# Side-chain replacements in a minibinder for malonic semialdehyde reductase

The target was malonic semialdehyde reductase from Bacillota.

Target sequence: MFTELVMKTRSYRNFDNSVRLSARELTRWIDLCRFTPSSANRQPLKFAYAFRPEDCERILPHLGWAGYLTEKPPYPGKEPAAYILICNDTSISPNCPDTDVGICAQTIVLAAMEAGIGACMIGSINKGALSEIFSLPETIVPRLIIALGAPAEKVVLTDAVDGNIKYYRNEAKTHYVPKRPLSEILLPEIK

Starting minibinder: GKYKLLVIDYKKDKPIIIEAVNTSADGDKPTNEQMDEVEKILEQFDEGKITKEELKQKVQELFAQ

This is the structural model for those sequences.
């Protein structure tokens, strides 16, 4: 059921690296983004992927993980199995349409979770390093990377208390994600 | 170590999971060359040139080196 898919589709930052992904699956998840809404139907996003262990090892150091945690994931041996890089083609749209990026990223993440693959969207990226690793043309500018792999951690939704939305972990390394209640995000009805 | 490959069969609604053992590399990760060969095997499967059972056998043999 779609509600259950949304609730289980958490950001995962530790993975079972023994579960490998192929270009075949990654490109088919990317293909779904041909059918999502795009501002003025411009469709300016371009996608790259990495799934080979050596390439994934080159990418990992250039990503900023989990700003609220003292001990930064992924833990040794629990690195992502693949990445999808979302870029803007500035020859189509000089300004990156972040709404498009969010729609495409969530579409990929939901599709991956339907197959049992967890993901994490990472906006804190070294764009220059990633451009070099992926050999990107000057007009293709990285915006967001999705880390992918079989989940190897427990992630639990909680209610935010007193507006505290910072994620945290307990001694067992269970990851807690506080969510604002509906009453805080719902604006009043039209008068 | 022991590896799994997730494969989705677009003609059916079920993913195929292939378990293999990689004995060829210190550090236990598949090599780039092995992953390149996986893509070739998957292409043969998508083209109907090999069956699901042949797919499983080929991937398992590839990672058994």
């Amino acid at each position: 059921m779609f509600t259950e898919l949304v609730m289980k589709t958490r950001s995962y930052r530790n993975f079972d690296n023994s579960v490998r992904l192929s270009a075949r699956e990654l490109t088919r998840w990317i293909d779904l983004c041909r059918f999502t809404p795009s501002s003025a139907n411009r469709q300016p996003l371009k996608f790259a992927y990495a799934f080979r262990p050596e390439d994934c090892e080159r990418i990992l150091p250039h990503l900023g993980w989990a700003g609220y945690l003292t001990e930064k994931p992924p833990y040794p041996g629990k690195e992502p199995a693949a990445y999808i890089l979302i870029c803007n083609d500035t020859s189509i749209s000089p300004n990156c349409p972040d709404t498009d990026v969010g729609i495409c990223a969530q579409t990929i993440v939901l599709a991956a979770m339907e197959a049992g693959i967890g993901a994490c969207m990472i906006g804190s990226i070294n764009k220059g390093a990633l451009s070099e690793i992926f050999s990107l043309p000057e007009t293709i500018v990285p915006r967001l990377i999705i880390a992918l792999g079989a989940p190897a951690e427990k992630v639990v939704l909680t209610d935010a208390v007193d507006g505290n939305i910072k994620y945290y972990r307990n001694e067992a390394k269970t990851h807690y994600v506080p969510k604002r209640p509906l009453s805080e995000i719902l604006l009043p009805e039209i008068k | 170590g022991k590896y799994k490959l997730l494969v989705i069969d677009y003609k059916k609604d079920k993913p195929i999971i292939i378990e293999a053992v990689n004995t060829s590399a210190d550090g236990d990760k598949p090599t780039n060359e092995q992953m390149d060969e996986v893509e070739k095997i998957l292409e043969q499967f998508d083209e109907g040139k090999i069956t699901k059972e042949e797919l499983k056998q080929k991937v398992q043999e590839l990672f058994a080196q």

Every structure and binding effect described here was computed, not measured.

## Mutant 1: L6F

L6, in the binder's first strand, made a backbone hydrogen bond with target R20 and rested against target L21 and I117. With phenylalanine in its place, predicted binding was stronger, and L6F was carried forward.

F6 kept those contacts and also reached target A115. The larger ring probably covered this hydrophobic patch more fully.

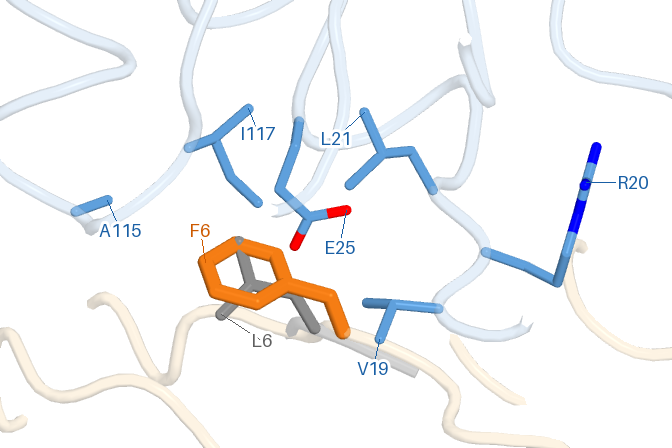
L6F, with the old side chain in gray, the new one in orange, and target residues including L21, A115 and I117 in blue. The close-ups each come from a single predicted structure, whose polar contacts are dashed; a bond that most other predictions lack is treated as absent in the text.

## Mutant 2: Y10R + K29N + L42M

Binder loop residue Y10 lay against target R24 and R28. K29, in another loop, touched target P53 and hydrogen-bonded to N17, while L42 in the binder's first helix met target R24. Predicted affinity fell, so the L6F design stayed.

The mutant could not be placed reliably on the target. An arginine at position 10 might be repelled by the target's arginines, but that replacement was not tested alone.

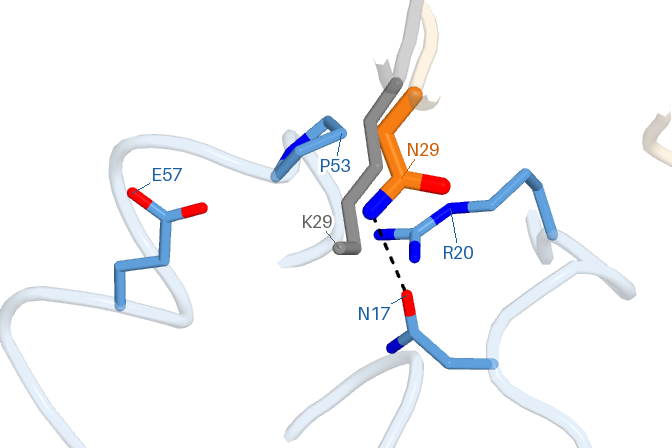
K29N, with target N17, R20, P53 and E57.

## Mutant 3: Y3M + L5W + N32S + L42E

In the binder's first strand, Y3 and L5 both touched target R20. In its first helix, N32 contacted target R52 and hydrogen-bonded to E54, and L42 leaned on target R24. Predicted affinity rose, and all four replacements joined the best design so far.

M3 and W5 stayed against target R20, with W5 extending to S22. S32 kept the asparagine's contacts and added a backbone hydrogen bond to target R52. E42 still touched target R24 and gained a hydrogen bond to S22, although it sat near the like charge of target E25.

Elsewhere, binder P30 and M35 reached target P53, binder E39 lost target A23 and F51, and binder D13 approached the similarly charged target E114. The added hydrogen bonds and packing may have outweighed the costs, but no single replacement can take the credit.

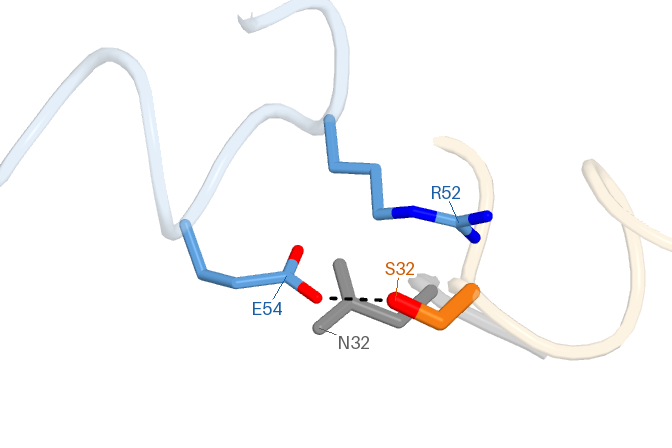
N32S, with target R52 and E54.

## Mutant 4: V7I + Y10F + D36Q + E42K

First-strand V7 only grazed target R24 and E25, while Y10 lay against target R24 and R28. In the first helix, D36 formed a salt bridge with target R52, and E42 contacted target S22 and R24. Predicted binding was far weaker, and the mutant was dropped.

No dependable bound structure emerged. Electrostatics could have contributed, since Q36 cannot form a salt bridge and K42 would bring a positive charge toward target R24.

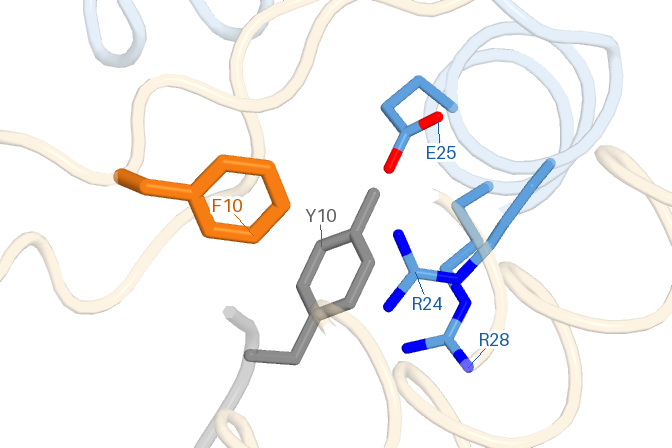
Y10F overlaid on the earlier design's pose, with target R24, E25 and R28.

## Mutant 5: I8L + K29M + M35T + E42A

First-strand I8 made backbone hydrogen bonds to target R24 and E25 and nestled against E25, W29 and A115. K29 touched target P53 and paired with E57, first-helix M35 covered target F51, R52 and P53, and E42 hydrogen-bonded to target S22. Predicted affinity fell sharply, and nothing was kept.

The new contacts were uncertain. The set removed a salt-bridging charge and a hydrogen-bonding group while reshaping hydrophobic side chains, and any of these could have mattered.

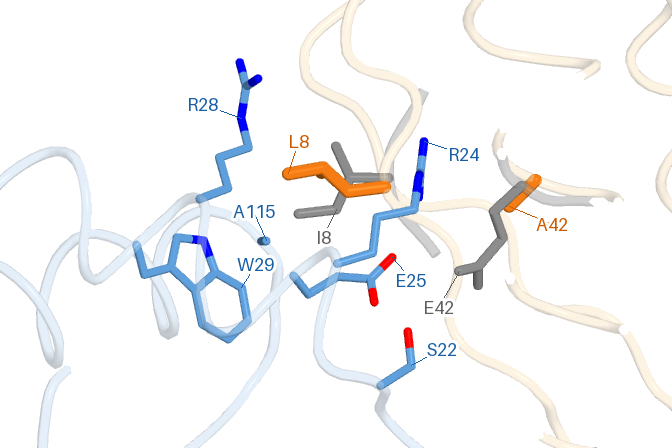
I8L and E42A, with target S22, R24, E25, R28, W29 and A115.

## Mutant 6: V7M + M35I + Q60R

Binder V7 brushed target R24 and E25, and M35 lay across target F51, R52 and P53. Q60, in the binder's second helix, had no lasting target contact. The combination gave much weaker predicted binding and was set aside.

The model did not settle on a trustworthy complex. Isoleucine branches close to the backbone and may fit poorly where flexible methionine lay, though the other replacements could also have been responsible.

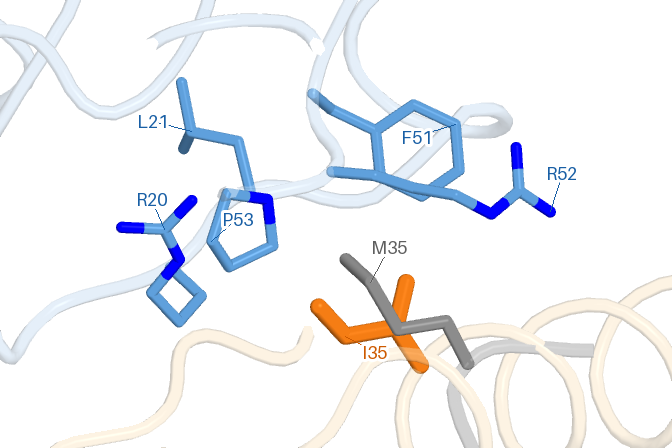
M35I, with target R20, L21, F51, R52 and P53.

## Mutant 7: K2H + F6L + I8L + S32A

At the start of the first strand, K2 skimmed target S18. F6 touched target L21, E25, A115 and I117, I8 sat against target E25, W29 and A115, and S32 hydrogen-bonded to target R52 and E54. Predicted affinity fell steeply, leaving mutant 3 as the best design so far.

How this variant would sit was unresolved. It undid the favorable L6F replacement and removed the serine hydroxyl, both plausible costs.

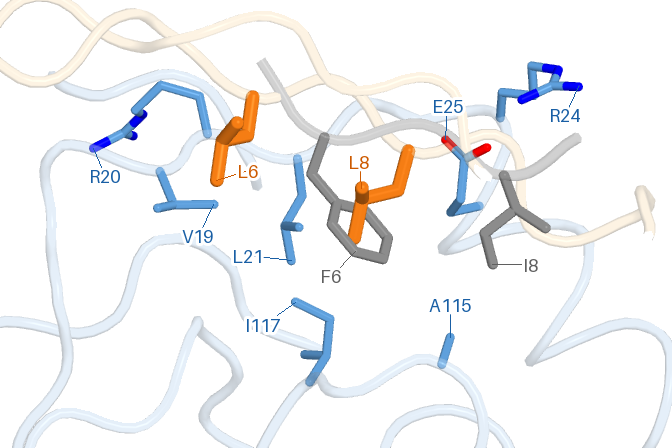
F6L and I8L overlaid on the earlier design's pose, with target residues including L21, E25, A115 and I117.

## Mutant 8: V7M + A25E + M35I

Binder loop residue A25 made no regular contact with the target. V7 lightly touched target R24 and E25, and M35 rested on target F51, R52 and P53. Predicted binding was far weaker, and the replacements were discarded.

There was no reliable complex to inspect. Sharing V7M and M35I with mutant 6 cast suspicion on that pair without separating them.

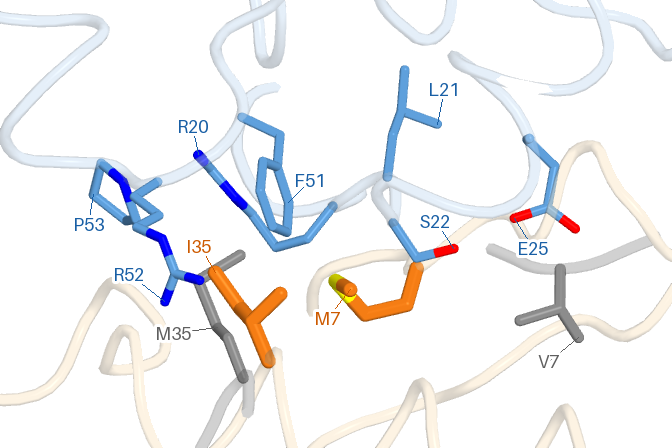
M35I and V7M overlaid on the earlier design's pose, with target residues including S22, E25, F51 and P53.

## Mutant 9: V7M + D13N + M35I

D13, in the binder's second strand, sat near the like charge of target E114. V7 again started at the fringe of target R24 and E25, and M35 against target F51, R52 and P53. A large fall in predicted affinity left mutant 3 in place.

The binder's position was again uncertain. Any relief from neutralizing D13 was apparently too small to offset the accompanying changes.

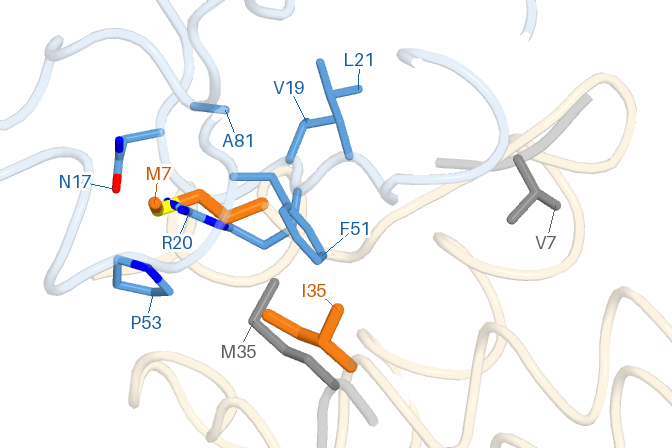
M35I and V7M overlaid on the earlier design's pose, with target residues including R20, L21, F51 and P53.

## Mutant 10: V7M + K14E + A25E

Binder V7 had only glancing contact with target R24 and E25, and neither second-strand K14 nor loop residue A25 consistently met the target. Predicted binding was stronger, making this the best design so far.

M7 settled against target R24, while binder Y10 gained contact with target E25 and F6 lost it. The new glutamates formed no steady contacts. Methionine's longer reach may have helped, as might extra negative charge near an arginine-rich site, but the effects were not separated. Because V7M and A25E were tolerated here, M35I became the likelier problem in mutant 8.

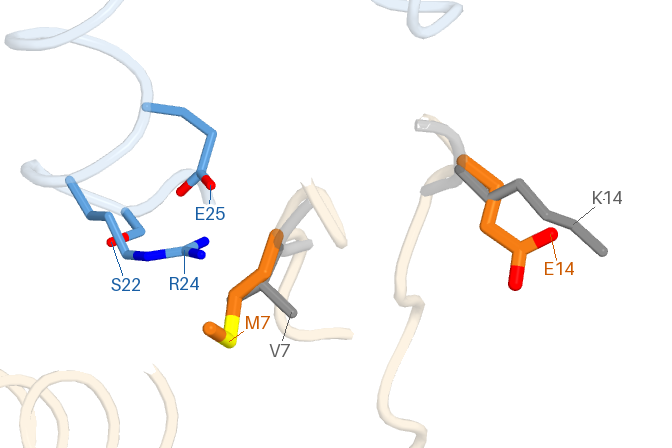
V7M and K14E, with target S22, R24 and E25.

## Mutant 11: Q60R

This time Q60, the second-helix residue with no regular target partner, was replaced alone. Predicted affinity fell far below that of mutant 10, so glutamine stayed.

R60 did not engage the target either, yet binder M7 lost target R24 and Y10 stopped resting against target E25. The effect may have been indirect, and the contacts do not readily explain its size.

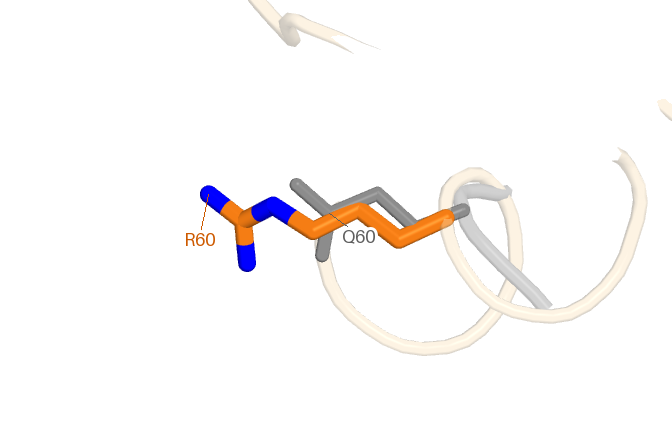
Q60R, with no target residue near enough to be drawn.

## Mutant 12: K4L

First-strand K4 made backbone-to-backbone hydrogen bonds with target S18 and R20 and lay against V19. Leucine made predicted binding much weaker and was not adopted.

No credible bound arrangement was found. Leucine offers the same backbone groups, so lysine's charge or long, flexible shape probably helped support the strand pairing.

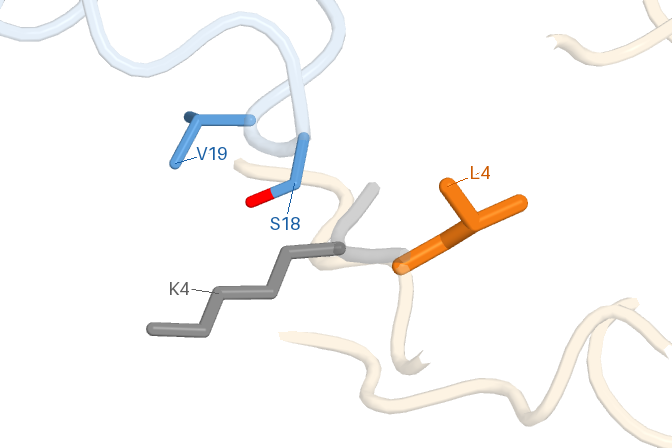
K4L, with target S18 and V19.

## Mutant 13: D13N + M35I + Q60R

In the best design so far, neither D13 nor Q60 had a steady target partner, while M35 spanned target F51, R52 and P53. Predicted affinity dropped heavily, and the mutant was left behind.

I35 kept target F51 and R52 but lost P53, consistent with its shorter reach. N13 grazed target E114, and R60 remained unengaged. Binder W5, M7 and Y10 lost their packing against target S22, R24 and E25, respectively, although K4 gained a salt bridge with target D16 and F6 reached target V19. Since Q60R was damaging alone, the fall cannot be assigned to M35I.

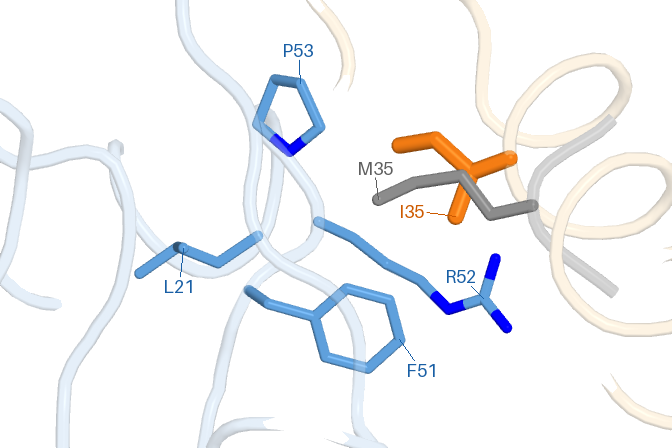
M35I, with target L21, F51, R52 and P53.

## Mutant 14: S32Q + M35E + E42D + D46V

All four positions lay in the binder's first helix. S32 hydrogen-bonded to target R52 and E54, M35 covered target F51 through P53, E42 hydrogen-bonded to target S22, and D46 formed a salt bridge with target R24. Predicted binding weakened greatly, so none was retained.

The interface could not be modelled with confidence. Placing a charge against target F51 and removing the salt bridge to R24 were both possible causes.

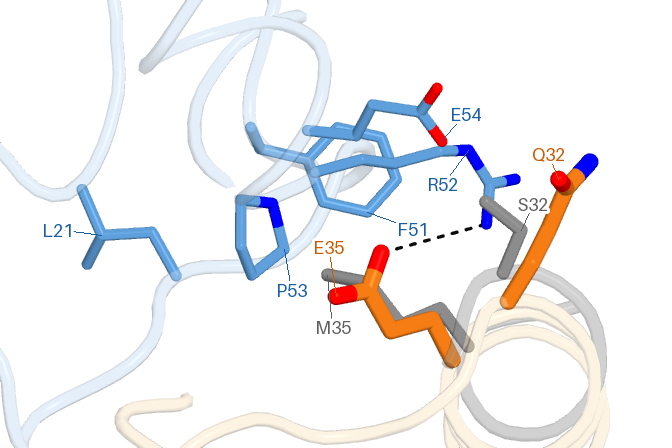
M35E and S32Q, with target L21, F51, R52, P53 and E54.

## Mutant 15: I8V + M35K + F45A

I8 fitted against target E25, W29 and A115, M35 lay on target F51 through P53, and first-helix F45 just brushed target R24. The result was far weaker predicted binding, and mutant 10 stayed.

With no reliable placement, the cause remained open. Valine and alanine would offer less hydrophobic surface, and lysine would put a positive charge beside target R52.

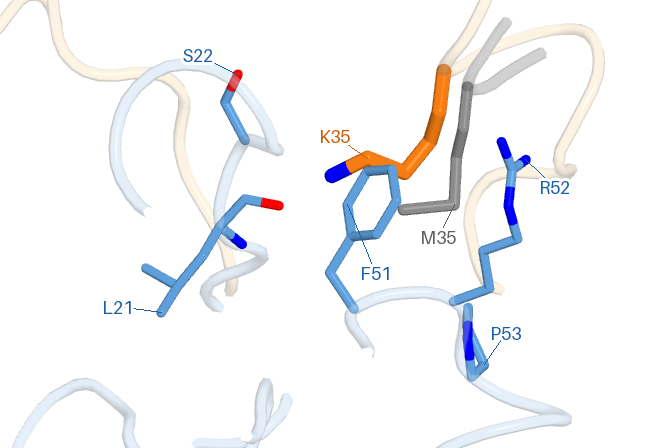
M35K overlaid on the earlier design's pose, with target L21, S22, F51, R52 and P53.

## Mutant 16: F6R + S32T + E42A

F6 occupied the patch formed by target L21, A115 and I117. S32 hydrogen-bonded to target R52 and E54, and E42 to target S22. Predicted affinity fell by a wide margin, and the set was rejected.

The bound geometry was unclear. Arginine seems a poor match for the hydrophobic patch, and alanine cannot supply glutamate's hydrogen bond, but neither effect was isolated.

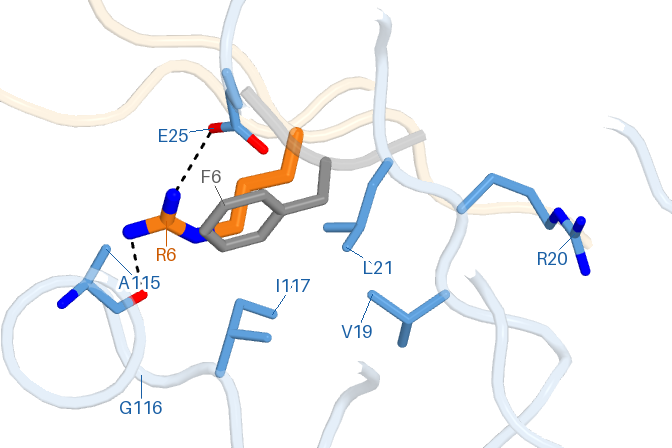
F6R, with target residues including L21, A115 and I117.

## What this target wants from a binder

The best design overall was mutant 10, carrying Y3M + L5W + L6F + V7M + K14E + A25E + N32S + L42E. Its interface was confidently modelled, and its predicted binding was far stronger than the starting design's.

Final sequence: GKMKWFMIDYKKDEPIIIEAVNTSEDGDKPTSEQMDEVEKIEEQFDEGKITKEELKQKVQELFAQ

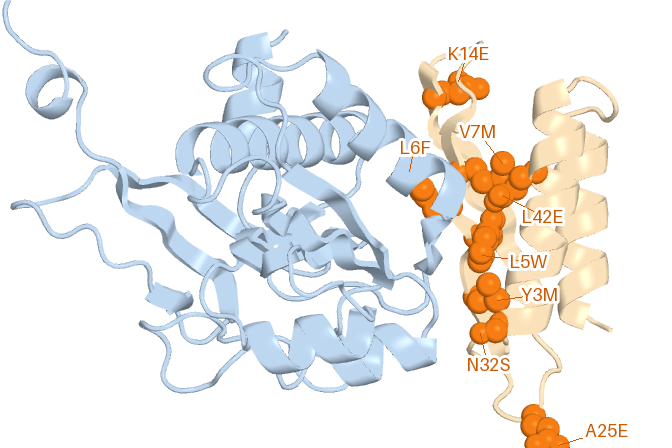
The final complex, with the target in pale blue, the binder in pale orange, and side chains that differ from the start as orange spheres.

The predictions favor a binder strand that pairs with the backbone of target S18 and R20 through K4 and F6. They prefer an aromatic ring at position 6 against target L21, A115 and I117, the only gain traced to a single replacement. The best design also had I8 against target W29 and A115, long or aromatic side chains at positions 3, 5 and 7 along target R20 and R24, and Y10 lying against target R24 and R28 while hydrogen-bonding to E25.

In and near the first helix, the predictions favor a flexible hydrophobic methionine at position 35 over target F51, R52 and P53, with P30 also touching target P53. Polar partners surround it: S32 for target R52 and E54, E42 for target S22, acidic D36 and D46 for target R52 and R24, and basic K29 for target E57.

The clearest replacements to avoid are K4L and Q60R, each of which sharply lowered predicted affinity alone. Branched or charged residues at position 35, substitutes for I8, and removal of the helix's interface acids also look unfavorable, although these were tested only in combinations.